# A nanobody against Coil containing protein

The target was Coil containing protein from unclassified Caudoviricetes.

Target sequence: MSELVTLFIAWQIARVSGLNQAAAISKSARRLRDKTDDKNMRELFVLLSSDISDADKLKCINAMYDKYESEVVNGKTRC

Starting nanobody, numbered sequentially along the chain: QVQLVESGGGVVQAGGSLRLSCAASGSISSIKLWAWYRQAPGNVRRLVAAILTRLGDTNYEDSVRGRFTISRDNAENTVSLQMNSLKPEDTAIYYCNVLLARGGGSYASESWGQGTQVTVSS

The predicted pose of the binder on its target:
């Protein structure tokens, strides 16, 4: 899950900066794909390492991040 | 619609410190990520630091890691950049930017402040 947060931030930075980071992110996703035990994260990394559009990759990252954020925030028990 | 106002820029000697602040108003509940960028003369605007609003995870450009700290005030709609051990190459206009959730998994990042000048003299 820390990989998801890293990818989310990197994609937003690349998009705002106007720098093309899509290739670097896809390469990182390919490496992470083979090492994660989480099936949902593996499927995401497969998708991110594919030839789909940057816009579709961004939608996937955003959806996964929003779900993860909600689970972390709602699952916290603090006193 | 979010309005951003940067402050805290100025002139400082090398080795000195400055603290930048960015205040947001408007639809601030939609802000997912706060970021500081900088642009030196003749260069493109580049990331300095970013922080996730809810989770607090951060990202820094390598050249500022260990010297700059981005932080968010939990009680206010502000983000700060503490800049220590300043160098002449840190001289730039510093811009605040936010990533806004639009709903449906869509985000926008068009909101920028006017920028604040930081000048580090040797």
């Amino acid at each position: 899950m820390s990989e998801l947060v890293t990818l989310f931030i990197a994609w937003q930075i690349a998009r705002v900066s106007g720098l093309n980071q899509a290739a670097a992110i896809s390469k990182s996703a390919r490496r992470l794909r083979d090492k994660t035990d989480d099936k949902n994260m593996r499927e995401l990394f497969v998708l991110l390492s594919s030839d789909i559009s940057d816009a579709d990759k961004l939608k996937c990252i955003n959806a996964m991040y929003d779900k993860y954020e909600s689970e972390v925030v709602n699952g916290k028990t603090r006193c | 619609q979010v309005q951003l106002v940067e402050s805290g820029g100025g002139v400082v000697q090398a080795g000195g410190s400055l603290r930048l602040s960015c205040a947001a108003s408007g639809s601030i509940s939609s802000i997912k990520l706060w970021a500081w960028y900088r642009q030196a003369p003749g260069n493109v605007r580049r990331l300095v630091a970013a922080i996730l609003t809810r989770l607090g995870d951060t990202n820094y450009e390598d050249s500022v890691r260990g010297r700059f700290t981005i932080s968010r005030d939990n009680a206010e709609n502000t983000v700060s950049l503490q800049m220590n051990s300043l160098k002449p190459e840190d001289t730039a206009i510093y811009y605040c930017n936010v990533l806004l959730a639009r709903g449906g998994g869509s985000y926008a990042s068009e909101s920028w402040g006017q920028g604040t000048q930081v000048t580090v003299s040797s």

All structures and binding outcomes here are computational predictions, and none was measured.

## CDR2 and CDR3 around target Phe8

The first trial, p.Leu52Phe in CDR2, came out far behind the starting design in the prediction. The binder's Leu52 had rested against the target's Phe8, Ile9 and Tyr65, a hydrophobic patch on its helices. Phenylalanine kept the nonpolar character, yet the variant could not be placed reliably on the target. The rigid ring may have needed more room than the site offered.

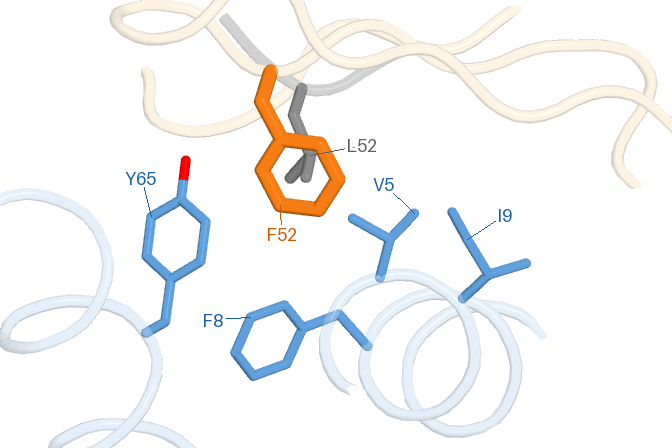
Close-up of p.Leu52Phe, with the old side chain in gray, the new one in orange, and target Val5, Phe8, Ile9 and Tyr65 in blue. Dashes in these pictures mark polar contacts in a single prediction; the text counts only contacts that most of the models share.

In CDR3, p.Tyr107Arg also fell far behind. Tyr107 had lain against target Phe8 and Asn62 and hydrogen-bonded to Asp66, whereas the arginine variant had no dependable binding position. A flexible, charged chain was probably a poor replacement for the aromatic surface.

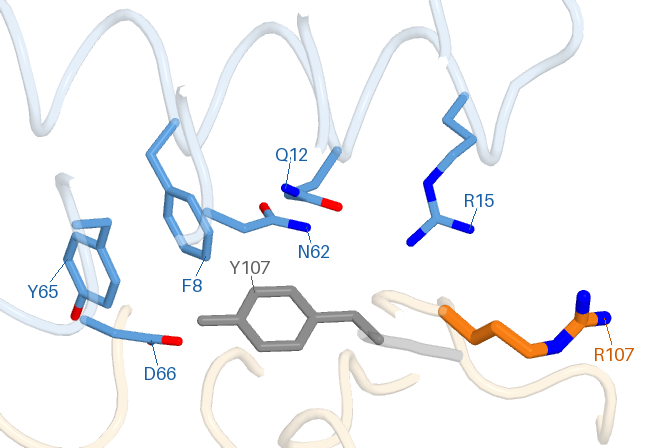
The p.Tyr107Arg variant laid onto the starting pose, with target residues including Phe8, Asn62 and Asp66.

The combination p.Leu52Pro/p.Asp57Glu/p.Asn97Tyr/p.Tyr107Arg, spanning both loops, finished behind the starting design. In CDR2, Pro52 only grazed target Val5 and Tyr65, while the longer Glu57 kept aspartate's contact with target Val5, reached Ser2 and hydrogen-bonded to Tyr68. In CDR3, Tyr97 exchanged a faint contact with target Val16 for a hydrogen bond to Arg15, and Arg107 found no steady partner.

The binder also shifted, bringing its Ala50 against target Ile9 and its Glu110 into a salt bridge with target Arg15. It lost the salt bridge from its Lys32 to target Glu69 and the backbone hydrogen bond from its Gly105 to target Asn62. The gains apparently did not cover the losses, though no single substitution could be blamed.

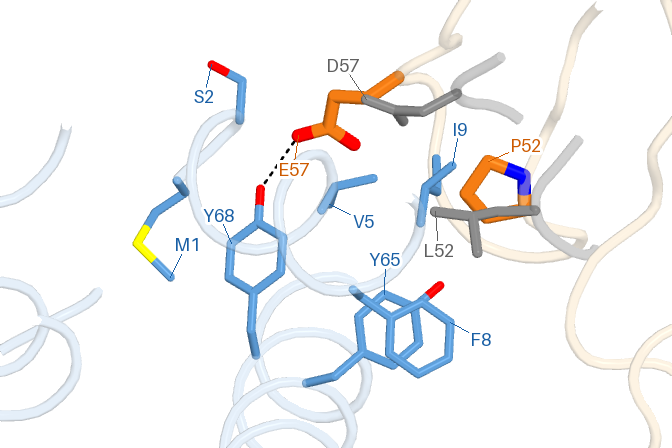
The substitutions p.Asp57Glu and p.Leu52Pro, with target residues including Ser2, Val5, Tyr65 and Tyr68.

## CDR3 near target Arg15 and Asp66

With p.Ser109Asp, the prediction stayed about level with the starting design. Ser109 had only brushed target Arg15 and Val16, and the negatively charged aspartate formed a salt bridge with that arginine. The attraction may have been offset by the cost of taking both charges partly out of water. The substitution was not kept.

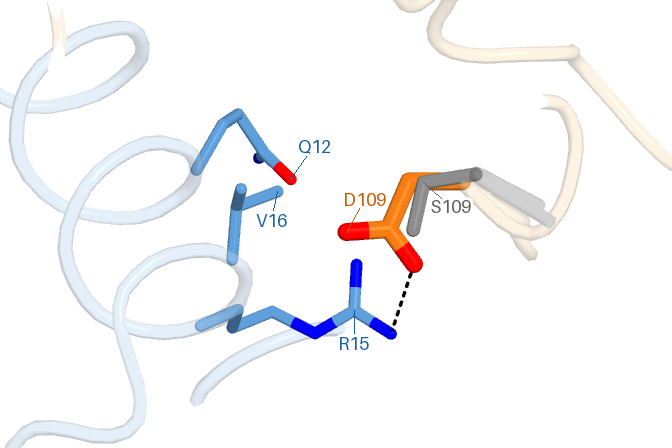
Close-up of p.Ser109Asp beside target Gln12, Arg15 and Val16.

Its neutral counterpart, p.Ser109Asn, likewise made little predicted difference and was not carried forward. Asparagine turned serine's light touch into a hydrogen bond with target Arg15. Together, the two trials suggested that an extra polar contact from this position was worth little.

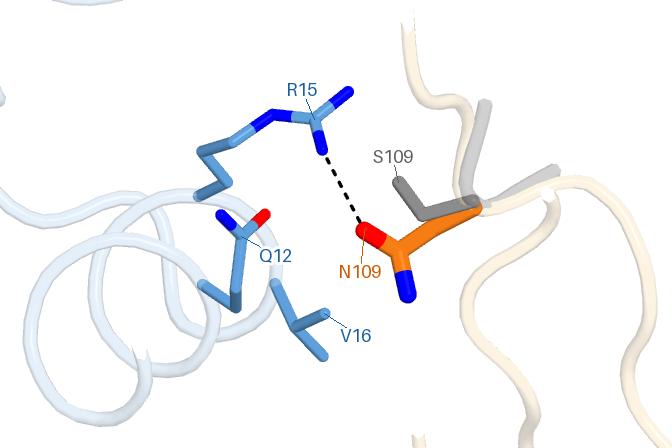
Close-up of p.Ser109Asn beside target Gln12, Arg15 and Val16.

The substitution p.Tyr107Gln came out behind the starting design. Glutamine can form hydrogen bonds, as tyrosine had with target Asp66, but has no ring to lay against target Phe8 and Asn62. The modelled placement became uncertain, which, as with arginine, pointed to a preference for an aromatic side chain.

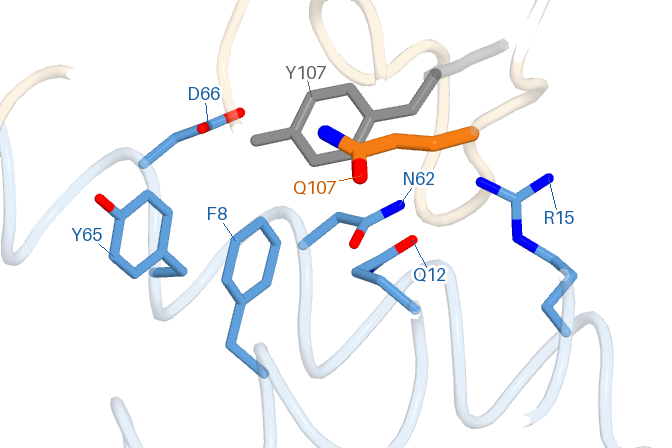
The p.Tyr107Gln variant overlaid on the starting pose, near target Phe8, Asn62 and Asp66.

## CDR2 around target Tyr65, and CDR3 along the helices

The trial of p.Ala50Tyr/p.Arg54His/p.Leu55Phe/p.Asn97Asp landed far behind the starting design. In CDR2, Ala50 had lightly touched target Ile9, Arg54 had leaned on target Glu69 and Val73, and Leu55 had nestled among target Tyr65, Tyr68, Glu69 and Val72. Asn97 in CDR3 had skimmed target Val16. No trustworthy complex emerged. Two added rings could have crowded CDR2, or a new charge could have sat poorly near the valine, but the trial did not separate these effects.

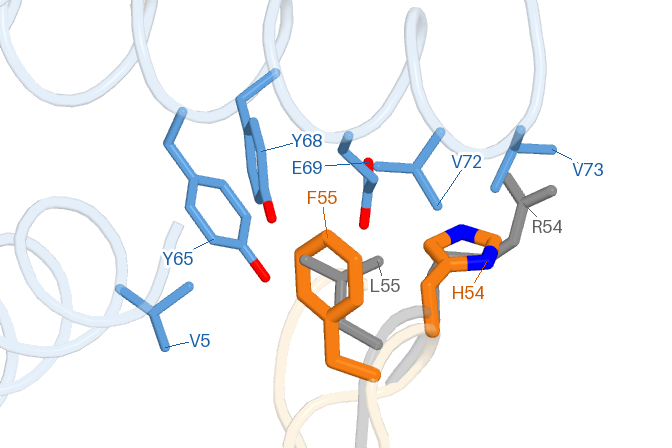
The substitutions p.Leu55Phe and p.Arg54His, with target residues including Tyr65, Tyr68, Glu69, Val72 and Val73.

Tried alone, p.Leu52Tyr trailed the starting design by a wide margin in the prediction. Leucine's fit against target Phe8, Ile9 and Tyr65 gave way to an unsettled arrangement. As with phenylalanine, a large ring seemed too much for this space, and the added hydroxyl offered no rescue.

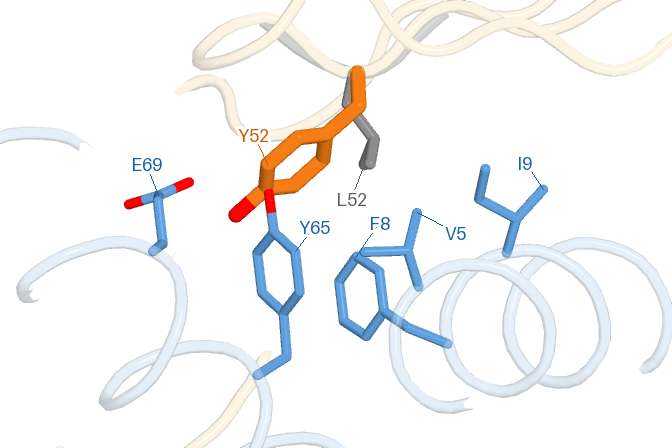
The p.Leu52Tyr variant laid onto the starting pose, near target Phe8, Ile9 and Tyr65.

The prediction put p.Leu52Val/p.Leu55Asp/p.Leu99Phe/p.Gly105Ile far behind as well. These substitutions shortened binder residue 52, put a negative charge where Leu55 had touched the target's acidic Glu69, and enlarged CDR3's Leu99, which had met target Phe8 and Gln12. They also replaced the glycine whose backbone bonded to target Asn62. Any of these could have hurt, and the new contacts were too uncertain to read.

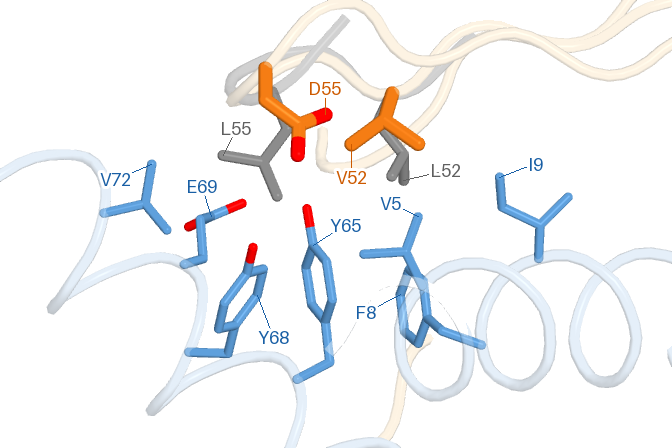
The substitutions p.Leu52Val and p.Leu55Asp overlaid on the starting pose, with target residues including Phe8, Ile9, Tyr65 and Glu69.

The combination p.Leu52Ala/p.Arg54His/p.Tyr107Phe/p.Ala108Pro came out ahead in the prediction and became the working design. Ala52 gave up leucine's close fit and only grazed target Val5 and Tyr65, while His54 kept arginine's contacts with target Glu69 and Val73. Lacking a hydroxyl, Phe107 lost the hydrogen bond to target Asp66. It also left target Phe8 and lay against Trp11, Leu58, Lys59 and Asn62, where aromatic and aliphatic surfaces could suit a nonpolar ring.

Pro108 made a backbone hydrogen bond to target Arg15, where alanine had had no steady contact, and may have stiffened CDR3. Elsewhere, binder Asp57 reached target Ser2, and binder Ser106 gained a backbone hydrogen bond to target Asn62. All four substitutions were carried forward, and the credit belonged to the set.

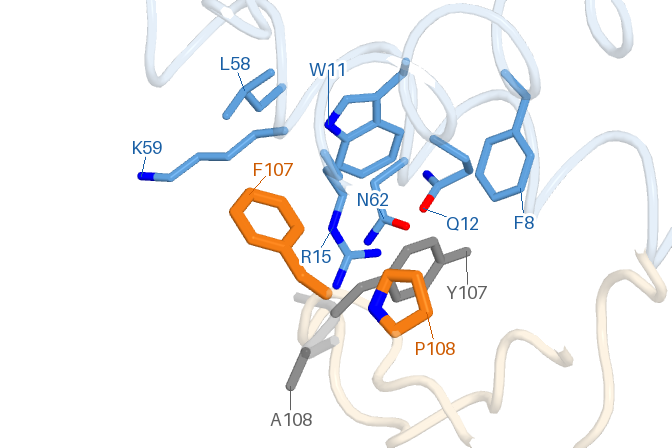
The substitutions p.Tyr107Phe and p.Ala108Pro, with target residues including Trp11, Arg15, Leu58, Lys59 and Asn62.

Against this working design, p.Ala52Phe fell far behind. The ring pressed against target Val5, Phe8, Ile9 and Tyr65, covering much more than alanine had, and binder Pro108 gained a contact with target Trp11. However, binder Asp57 lost target Ser2, and both Gly105 and Phe107 in CDR3 lost their hold on target Asn62. Filling this spot appeared to disturb the fit elsewhere.

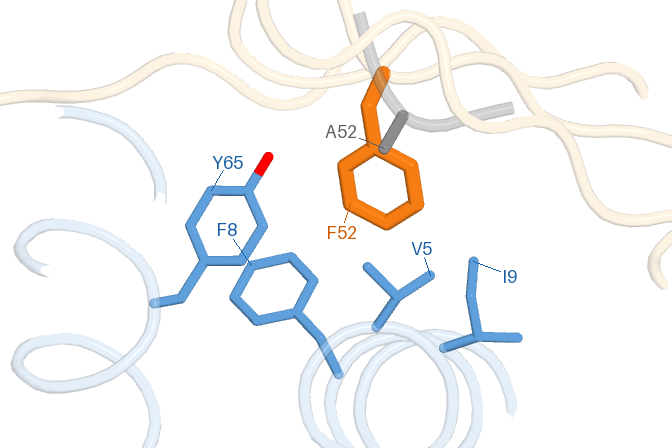
Close-up of p.Ala52Phe among target Val5, Phe8, Ile9 and Tyr65.

In CDR3, p.Gly105Leu ended far behind the working design. Gly105 had made a backbone hydrogen bond to target Asn62, and with leucine the binder found no reliable seat. Glycine allows backbone angles that other residues resist, so the loop may have needed that freedom or simply its small size.

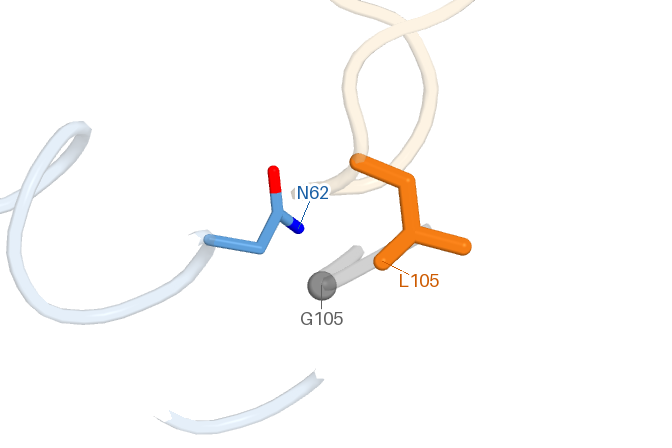
The p.Gly105Leu variant laid onto the working design's pose, beside target Asn62.

Back in CDR2, p.Ala52Ile also came out far behind. Alanine's light contact with target Val5 and Tyr65 was replaced by a poorly defined complex. Since the equally large leucine had been accommodated in the starting design, shape probably mattered as well as size: isoleucine branches right next to the backbone.

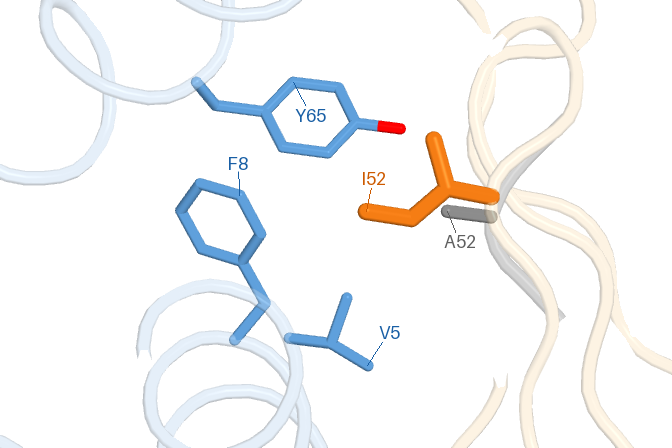
Close-up of p.Ala52Ile with target Val5, Phe8 and Tyr65.

In CDR3, p.Ser106Lys came out far ahead in the prediction and was added to the working design. Lys106 kept serine's backbone hydrogen bond to target Asn62, while the neighbouring Gly105 lost its own. The lysine side chain gained no steady partner, so the contacts did not explain the improvement.

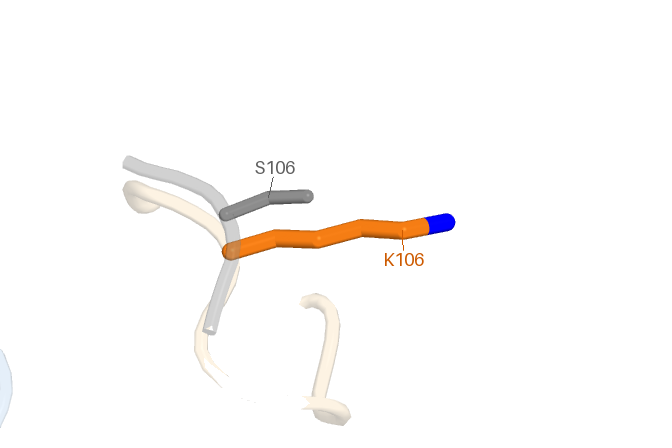
Close-up of p.Ser106Lys, with no target residue near enough to be drawn.

## CDR1 facing the target's helices

The substitution p.Lys32Arg finished behind the updated working design. Lys32 had lain along target Tyr65 and formed salt bridges with Asp66 and Glu69. Arginine preserved all of this and added close contact with target Phe8 and Glu69, so the contacts gave no clear reason for the setback.

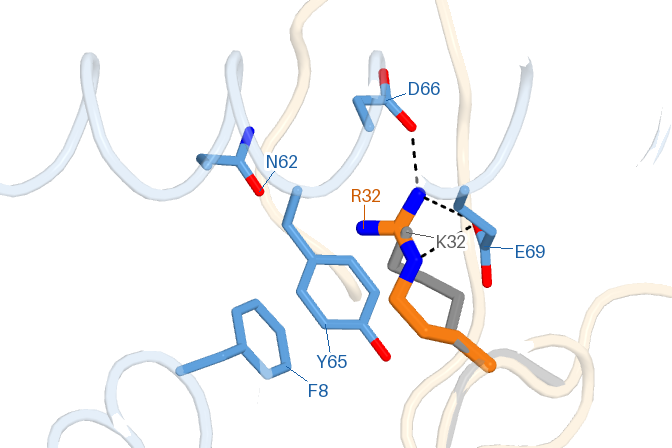
Close-up of p.Lys32Arg, with target residues including Phe8, Tyr65, Asp66 and Glu69.

One position along, p.Leu33Phe dropped far behind in the prediction. Leucine had rested on target Ile9, and phenylalanine touched both Ile9 and Phe8. No lost contact accounted for the result, though the ring may have crowded the same patch that seemed to resist rings at binder position 52.

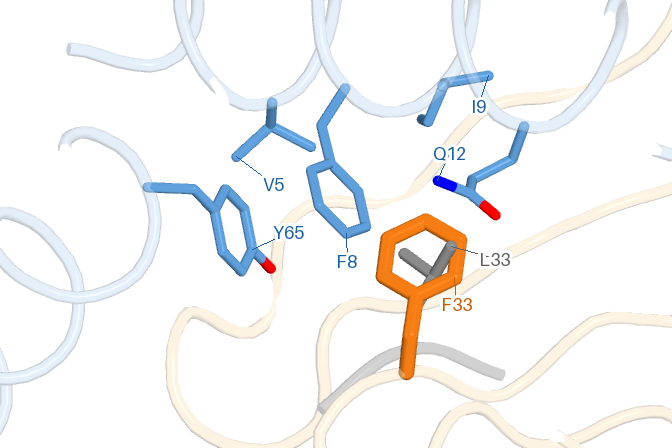
Close-up of p.Leu33Phe, with target residues including Phe8, Ile9 and Gln12.

## The interface as a whole

The best design carried p.Leu52Ala/p.Arg54His/p.Ser106Lys/p.Tyr107Phe/p.Ala108Pro. It came out far ahead of the start in the prediction, with a confidently modelled interface.

Final sequence: QVQLVESGGGVVQAGGSLRLSCAASGSISSIKLWAWYRQAPGNVRRLVAAIATHLGDTNYEDSVRGRFTISRDNAENTVSLQMNSLKPEDTAIYYCNVLLARGGGKFPSESWGQGTQVTVSS

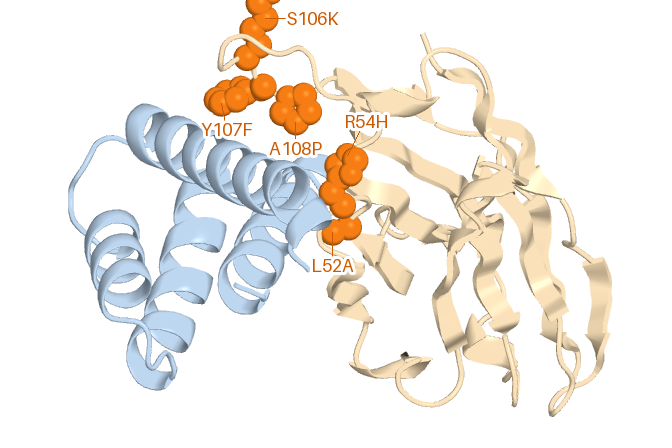
The final complex, with the target in pale blue, the binder in pale orange and the side chains that differ from the start as orange spheres.

The predictions favored a largely hydrophobic surface laid along the target's helices. Binder Leu33, Asn59 and Leu99 covered the target's Phe8, Ile9 and Gln12, while binder His54, Leu55 and Asp57 met target Ser2, Val5 and the helical face from Tyr65 to Val73. The framework, which was never varied, contributed Tyr37 and Trp112 against target Val16, Leu47 against target Ile13, and a backbone hydrogen bond from Arg45 to target Ser17. Salt bridges joined binder Lys32 to target Asp66 and Glu69, and binder Glu110 to target Arg15.

Single substitutions favored lysine over arginine at binder position 32, leucine at 33, glycine at 105 and lysine at 106. An aromatic ring was preferred at 107, although Phe107, Ala52, His54 and Pro108 came out ahead only as a group. The predictions disfavored rings at 33 and 52, isoleucine at 52, leucine at 105, and arginine or glutamine at 107, and they were indifferent to new polar contacts from 109. Around target Phe8 and Ile9, they favored modest side chains at 33 and 52, even when larger ones touched more of the target.